Shaping a minibinder against an IscR-family regulator

A methionine lies at the heart of the site considered here, presenting a flexible, nonpolar side chain from a helix that also carries a glutamate and a histidine. It belongs to the target, an IscR-family DNA-binding transcriptional regulator from the Terrabacteria group. All structures and binding changes described here are computed, and none has been checked by experiment.

Target sequence: MTSEFSIAIHTLVFLNHKKDCQTSEKIAQNVCTNPVRIRKILTKLKKAGFVATKEGIDGGCHFIAEPDAVTLEMVAHALGETPVHVSKRTGSIDMDCQIASGMGDVMDDIYAQLNQACFERLSEMTITDIDALIFPNNVL

Starting 78-residue minibinder: SLEEEIRRFFEEALSLIEEAGSEDGKELLDKGYNVFLSALRAIDEAGLSDEEKRRQARQLFESFARAFRRKLREKLAQ

Modelled complex:
Amino acid sequence: MTSEFSIAIHTLVFLNHKKDCQTSEKIAQNVCTNPVRIRKILTKLKKAGFVATKEGIDGGCHFIAEPDAVTLEMVAHALGETPVHVSKRTGSIDMDCQIASGMGDVMDDIYAQLNQACFERLSEMTITDIDALIFPNNVL
Amino acid sequence: SLEEEIRRFFEEALSLIEEAGSEDGKELLDKGYNVFLSALRAIDEAGLSDEEKRRQARQLFESFARAFRRKLREKLAQ
């Protein structure tokens, strides 16, 4: 997980709450980052179908997905992020020692299990759920 | 296959929505399908092994299907 994950969730909650189009400058001000970084993230969020852009004087970016249907798992996929970063494999498949030639696959499976657990937990949280943590008195 | 499971899932969901005549269900399906397919595409384009792509796609489908069925039941109860 990188800071891009946090910025993307913040951006989506902001846009979902605002209802109208917001410029990358306004989003960047709320997130406390620069607009260039926001625009790069918005490109990925637009490709994922979470947001759309509108051209012109009143243009900007707005939330278009169903907030109950956008999970944090989907946000991670939109950014191309895996929760647990897999480091360089140890050993080598070409070695005669079964430990040296076999541990890479064992560790790959361990990392896959950890990432599966992270994705399962992320799938339990939606943009609506995060909004509710910020606005606990906003009952619908 | 996973592709066949996904296809059947959305075909069954559409059939239920059409039988109920639910506009809210139709909107849920259209929006849900779009973001689900985008997430699958993002997994496929990632710099991951084929095995890891298959694992993440399966996990994504199972989590989506569980949440979507729950939400669809709520919409069709209206």

The starting binder covers that methionine, Met74, with Val35 from its second helix and Leu60 and Phe64 from its third. Its Ala42, Ile43 and Gln56 gather around the target's His77. Polar links complete the interface, including a hydrogen bond from binder Ser63 to target Glu73 and salt bridges from binder Glu45 and Lys71 to target Lys47 and Asp68, respectively. Each round mutates the best design so far, called the parent.

In round 1, the predicted grip of the A42G variant on the target loosens greatly. Ala42, in the binder's second helix, rests against target His77, whereas glycine only grazes His77 and Gly80, and contacts shift elsewhere on both binding helices. Losing the methyl group probably costs both packing and helix stability.

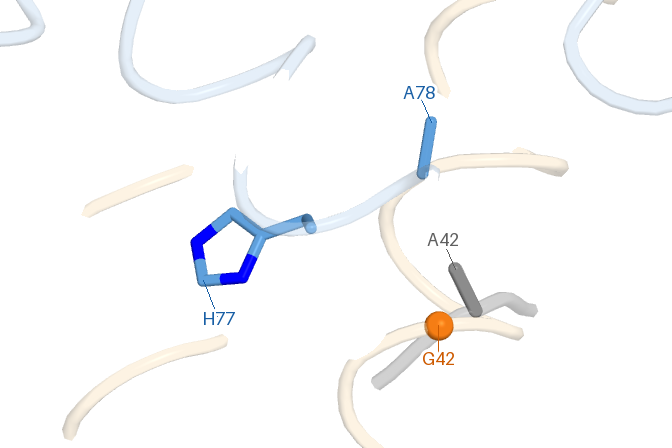
A42G is shown beside target His77 and Ala78, with the old side chain gray, the new one orange and target residues blue. Here and below, any dashes link polar atoms that lie close in one sampled model; a bond that most other predictions lack is treated as absent in the text.

Taken on its own, R55V in round 2 appears to disfavor predicted binding strongly. Arg55 reaches from the binder's third helix to target Ala112, but the valine variant cannot be placed reliably on the target. A short, beta-branched residue may lack the necessary reach while also suiting the helix poorly.

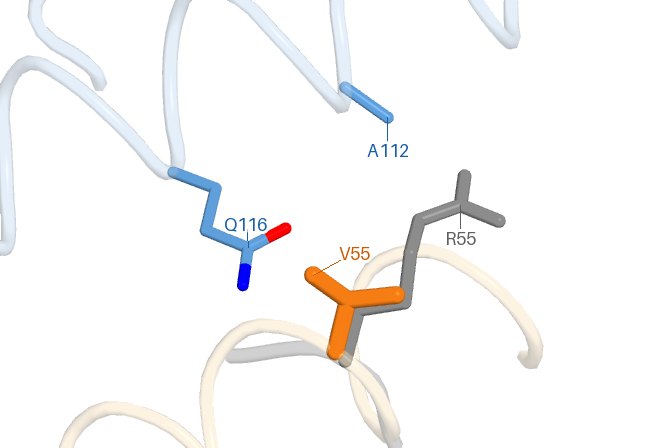
R55V is shown with target Ala112 and Gln116.

In round 3, F36S is predicted to render the binder much less potent at binding the target. Phe36, in the second helix, only brushes target Met74, yet serine leaves the complex without a dependable arrangement. So marginal a contact does not explain the loss; the ring may instead support the binder's own fold.

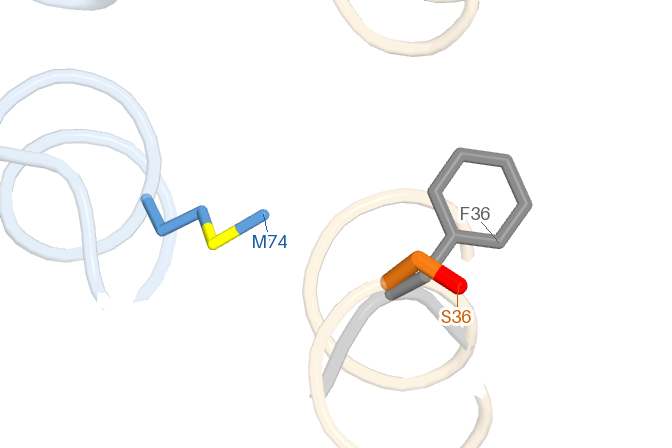
F36S is shown with target Met74.

When S38A/F68I enters the binder in round 4, computed affinity falls steeply. In the parent, second-helix Ser38 lies against target Ala48 and hydrogen-bonds to its backbone, while third-helix Phe68 has no lasting target contact. The variant yields no trustworthy binding mode. The missing hydroxyl, altered packing within the binder, or both could be responsible.

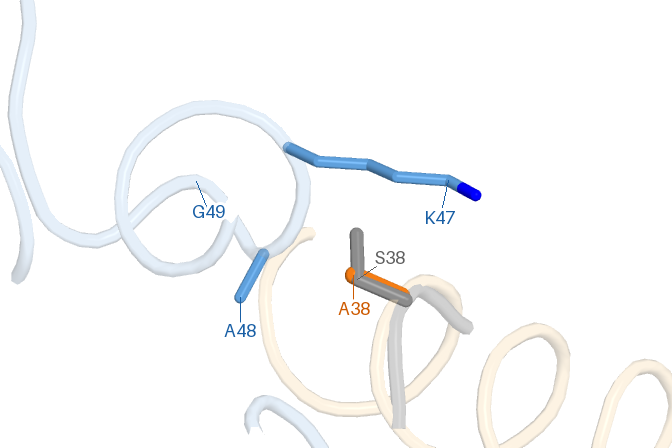
S38A is shown with target Lys47, Ala48 and Gly49.

In round 5, the S38G variant's modelled affinity is seemingly lower than the parent's. Glycine gives up the hydrogen bond and most of the contact with target Ala48. Although contacts form elsewhere, the binder also loses its Glu45 salt bridge, the packing of Val35 on target Phe50, and that of Ala42 on target His77. Serine may therefore help seat the second helix. The starting design remains the parent.

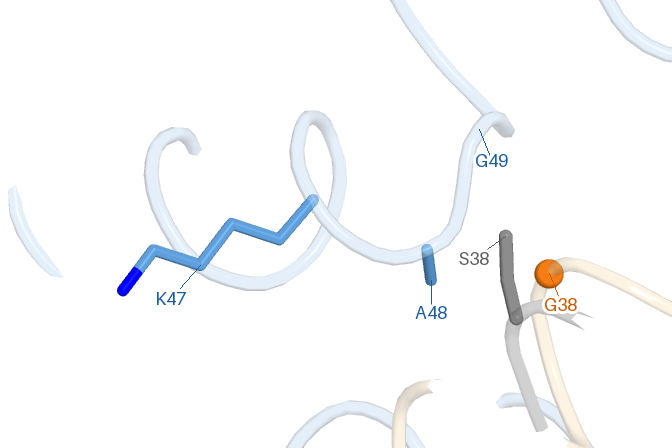
S38G is shown with target Lys47, Ala48 and Gly49.

In round 6, the predicted grip of the A67N variant tightens. Ala67, in the binder's third helix, makes no consistent contact, but the longer asparagine hydrogen-bonds to the backbone of target Ser123. Binder Gln59 also gains packing against target Phe119, while binder Lys71 loses its salt bridge. An amide able to reach the target's main chain plausibly tips the balance, and A67N is carried forward.

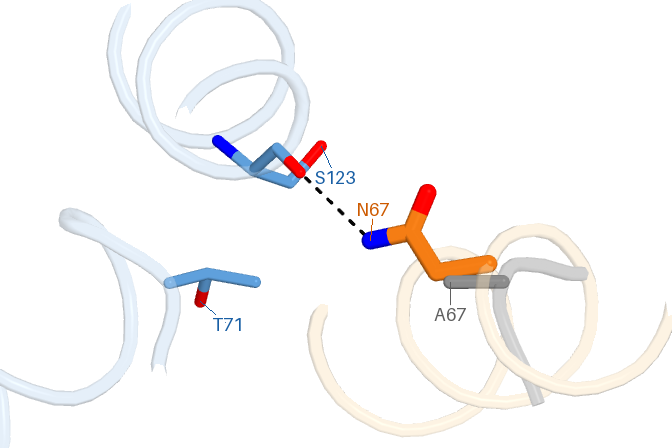
A67N is shown with target Thr71 and Ser123.

By itself, L60M in round 7 appears to disfavor binding in the model. In this parent, third-helix Leu60 lies against target Glu73 and makes a backbone hydrogen bond to it. Methionine retains the packing without the bond, and binder Gln59 picks up contacts with target Gln116. The compact shape of leucine may fit here better than a flexible, unbranched chain.

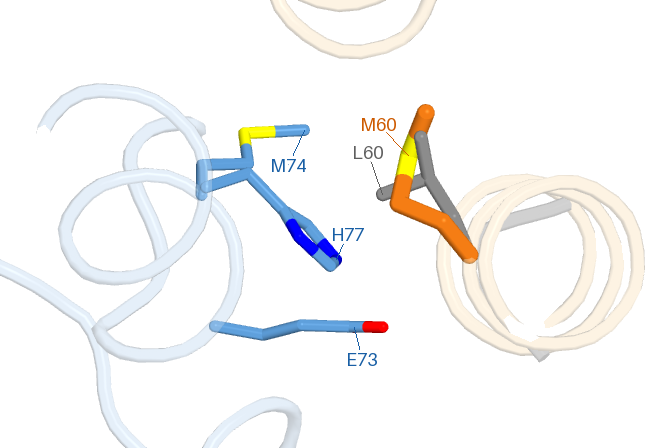
L60M is shown with target Glu73, Met74 and His77.

In round 8, S38T/R66T is expected to render the binder far less potent at binding. Threonine at binder position 38 rests against target Ala48, as serine does in this parent, while replacing third-helix Arg66 removes a salt bridge to target Glu120. That lost charge pair is the visible suspect, but both mutations put beta-branched residues into helices, and neither is tested alone.

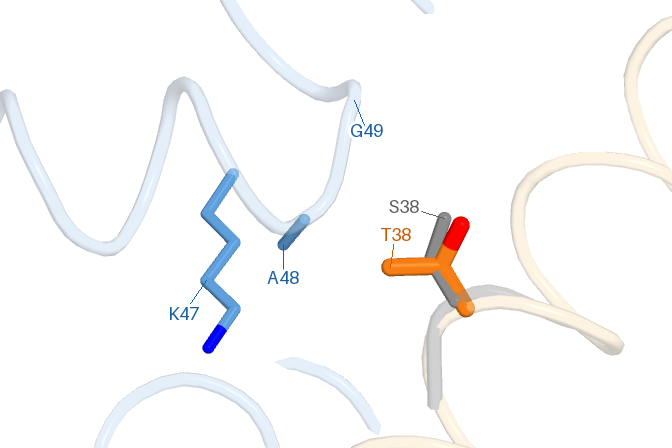
S38T is shown with target Lys47, Ala48 and Gly49.

When R55S is introduced in round 9, predicted affinity falls. The binder's arginine touches target Ala112, whereas serine finds no stable partner. Together with the valine result, this suggests that the position benefits from length, positive charge or both.

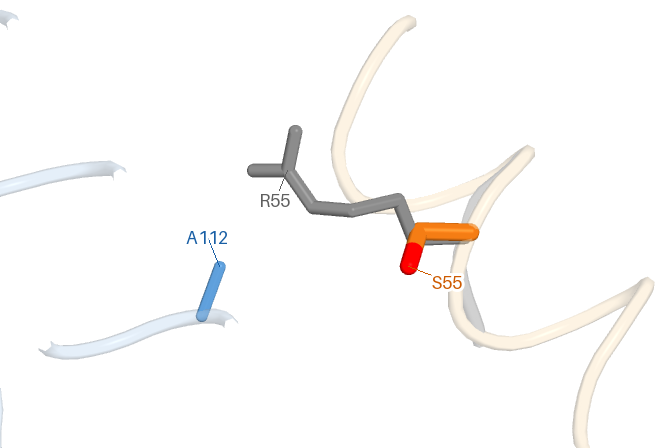
R55S is shown with target Ala112.

In round 10, the L28F variant's computed affinity seems higher than the parent's. Leu28, in the binder's second helix, has no persistent contact, but phenylalanine lies against target Glu66 and Asp68. Even acidic side chains have nonpolar carbons, and a broad ring probably extends the interface by covering them. Meanwhile, binder Asn67 moves its hydrogen bond from the backbone of target Ser123 to that of Asp68. The parent becomes L28F/A67N.

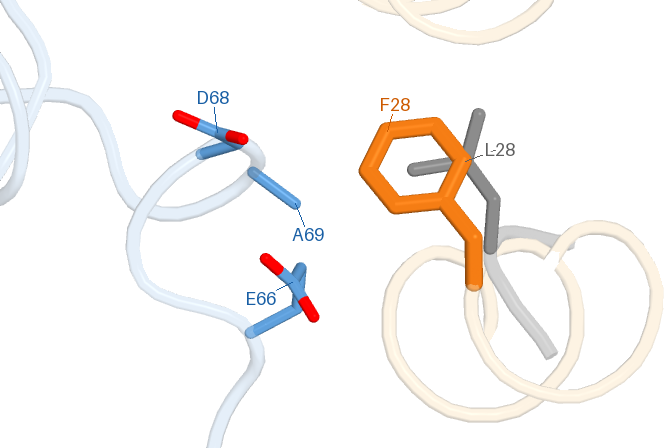
L28F is shown with target Glu66, Asp68 and Ala69.

In round 11, the modelled grip of the L60R variant loosens drastically. Binder Leu60 sits against target Met74 in this parent, and with arginine no credible complex emerges. Although target Glu73 is nearby, a large charged group is probably hard to bury beside the methionine. As with L60M, the fit of leucine seems to matter.

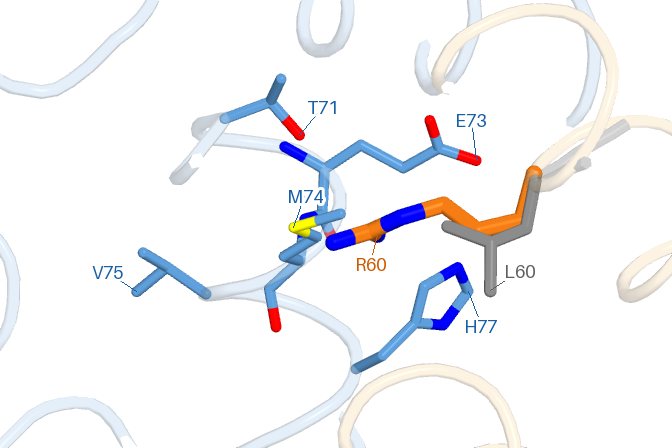
L60R is laid onto the parent's pose, with target Thr71, Glu73, Met74, Val75 and His77.

Taken alone, R41E in round 12 appears binding-neutral in the prediction. Neither arginine nor glutamate at this second-helix position engages the target steadily, which likely explains why reversing the charge matters so little. The parent is retained.

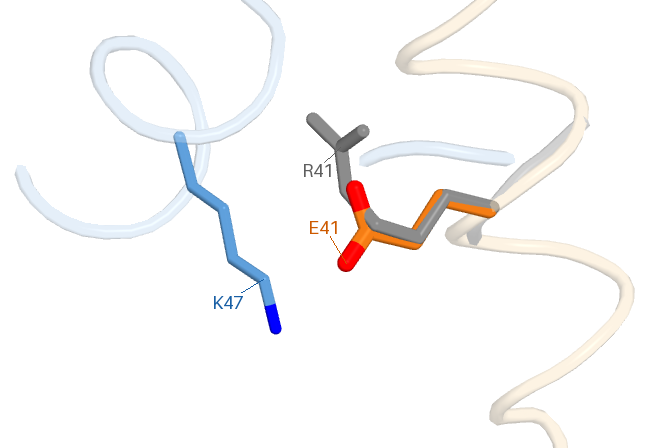
R41E is shown with target Lys47.

In round 13, E19A is predicted to render the binder neither appreciably more nor less potent at binding. The position lies in the first helix, away from the interface, and neither residue holds a target contact. The mutation is not kept.

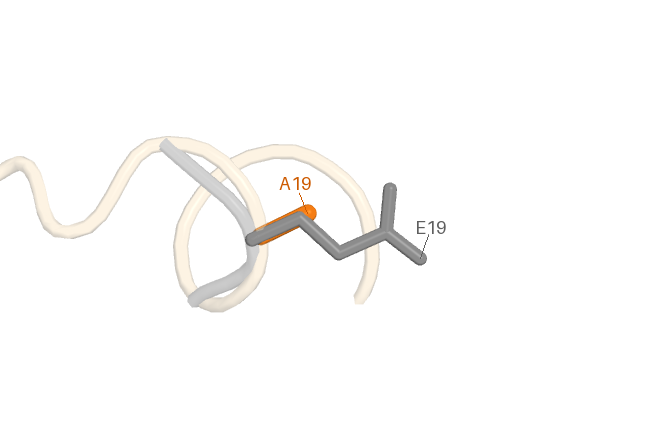
E19A is shown with no target residue close enough to draw.

When Q59L/N67D is put into the binder in round 14, expected affinity falls sharply. In the parent's third helix, Gln59 leans on target Phe119 and Asn67 hydrogen-bonds to the backbone of target Asp68; the variant has no reliable placement. Aspartate cannot donate a hydrogen bond as asparagine does and brings negative charge toward an acidic patch, while leucine removes another polar amide. Either mutation could contribute.

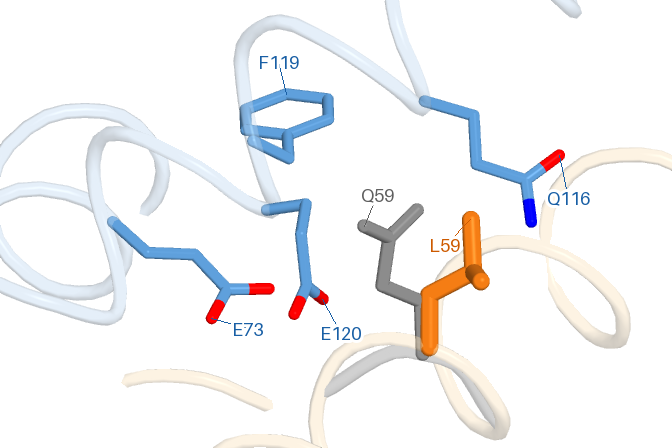
Q59L is laid onto the parent's pose, with target Glu73, Gln116, Phe119 and Glu120.

In round 15, the Q56R variant's predicted affinity is seemingly about the same as the parent's. Arginine at this third-helix position preserves glutamine's packing against target His77 and Phe119 and adds a hydrogen bond to target Thr82. The bond may only repay the cost of ordering a long side chain and drawing it out of water. The parent stays unchanged.

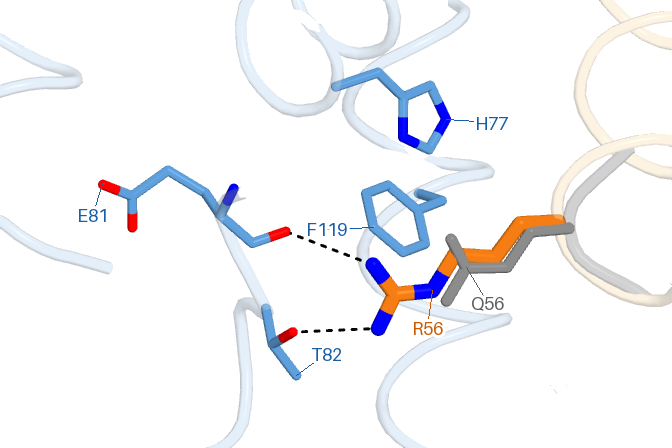
Q56R is shown with target His77, Glu81, Thr82 and Phe119.

In round 16, the computed grip of the R55K variant neither tightens nor loosens appreciably. Lysine gives up arginine's contact with target Ala112 and merely skims target Asp109. Since valine and serine both fare worse, a long, positive side chain seems more important than the Ala112 contact itself. The parent keeps Arg55.

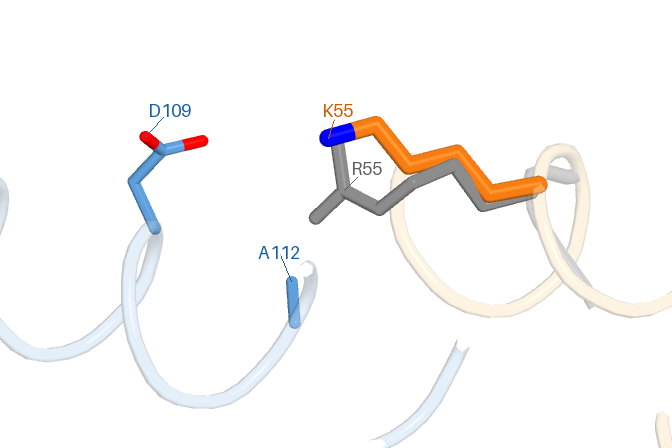
R55K is shown with target Asp109 and Ala112.

Taken as a pair, G32A/Q56R in round 17 appears to favor predicted binding. Binder Arg56 again keeps the contacts with target His77 and Phe119 and bonds to Thr82. In the binder's second helix, Ala32 only grazes target Ala69, as glycine does, but Ala39 now settles against target Met74. Because Q56R alone is neutral in the same parent, the gain seems to require G32A, either by itself or together with the arginine. Alanine may steady the helix and improve its seating. Both mutations are kept.

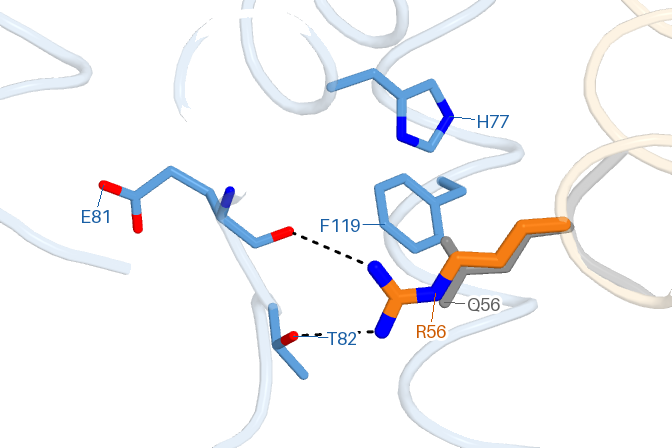
Q56R is shown with target His77, Glu81, Thr82 and Phe119.

The best design overall is L28F/G32A/Q56R/A67N. It is predicted to bind far better than the starting design, and its interface is modelled with confidence.

Final sequence: SLEEEIRRFFEEALSLIEEAGSEDGKEFLDKAYNVFLSALRAIDEAGLSDEEKRRRARQLFESFARNFRRKLREKLAQ

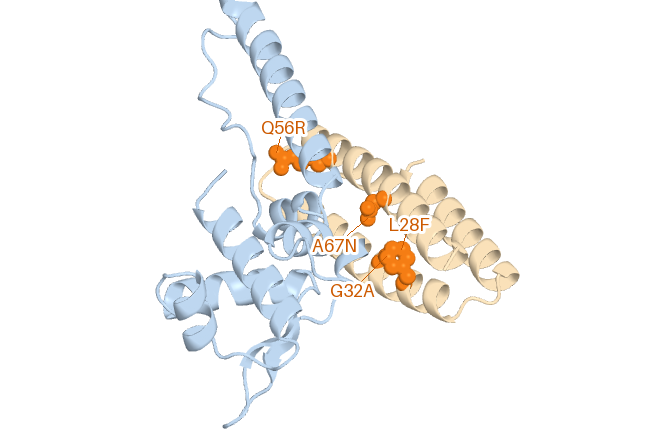
The final complex is shown with the target pale blue, the binder pale orange and the side chains that differ from the start as orange spheres.

The predictions favor a binder that covers target Met74 and His77 with closely fitted nonpolar side chains. Binder Val35, Ala39, Leu60 and Phe64 surround the methionine, while Ala42 and Ile43 meet the histidine, joined by glutamine or arginine at position 56. Leucine is preferred to both methionine and arginine at binder position 60. Along the second helix, the favored choices are an aromatic ring at 28 against target Glu66 and Asp68, serine at 38 against target Ala48, and alanine at 32, at least alongside Arg56.

Around this center, the predictions favor polar partners for the target's backbone and charges. Binder Asn67 and Gln59 offer amides to the main chain at target Asp68 and Gln116, and binder Ser63 bonds to target Glu73. Binder Arg66 pairs with target Glu120, binder Lys71 and Lys75 with target Asp68, and binder Glu45 with target Lys47. Binder position 55 does best with a long, positive side chain, whereas 19 and 41 tolerate the mutations tried. The changes to avoid, on these predictions, are glycine at 38 or 42, serine in place of Phe36, a short residue at 55 and arginine at 60, along with S38A/F68I, S38T/R66T and Q59L/N67D, whose individual mutations remain untested.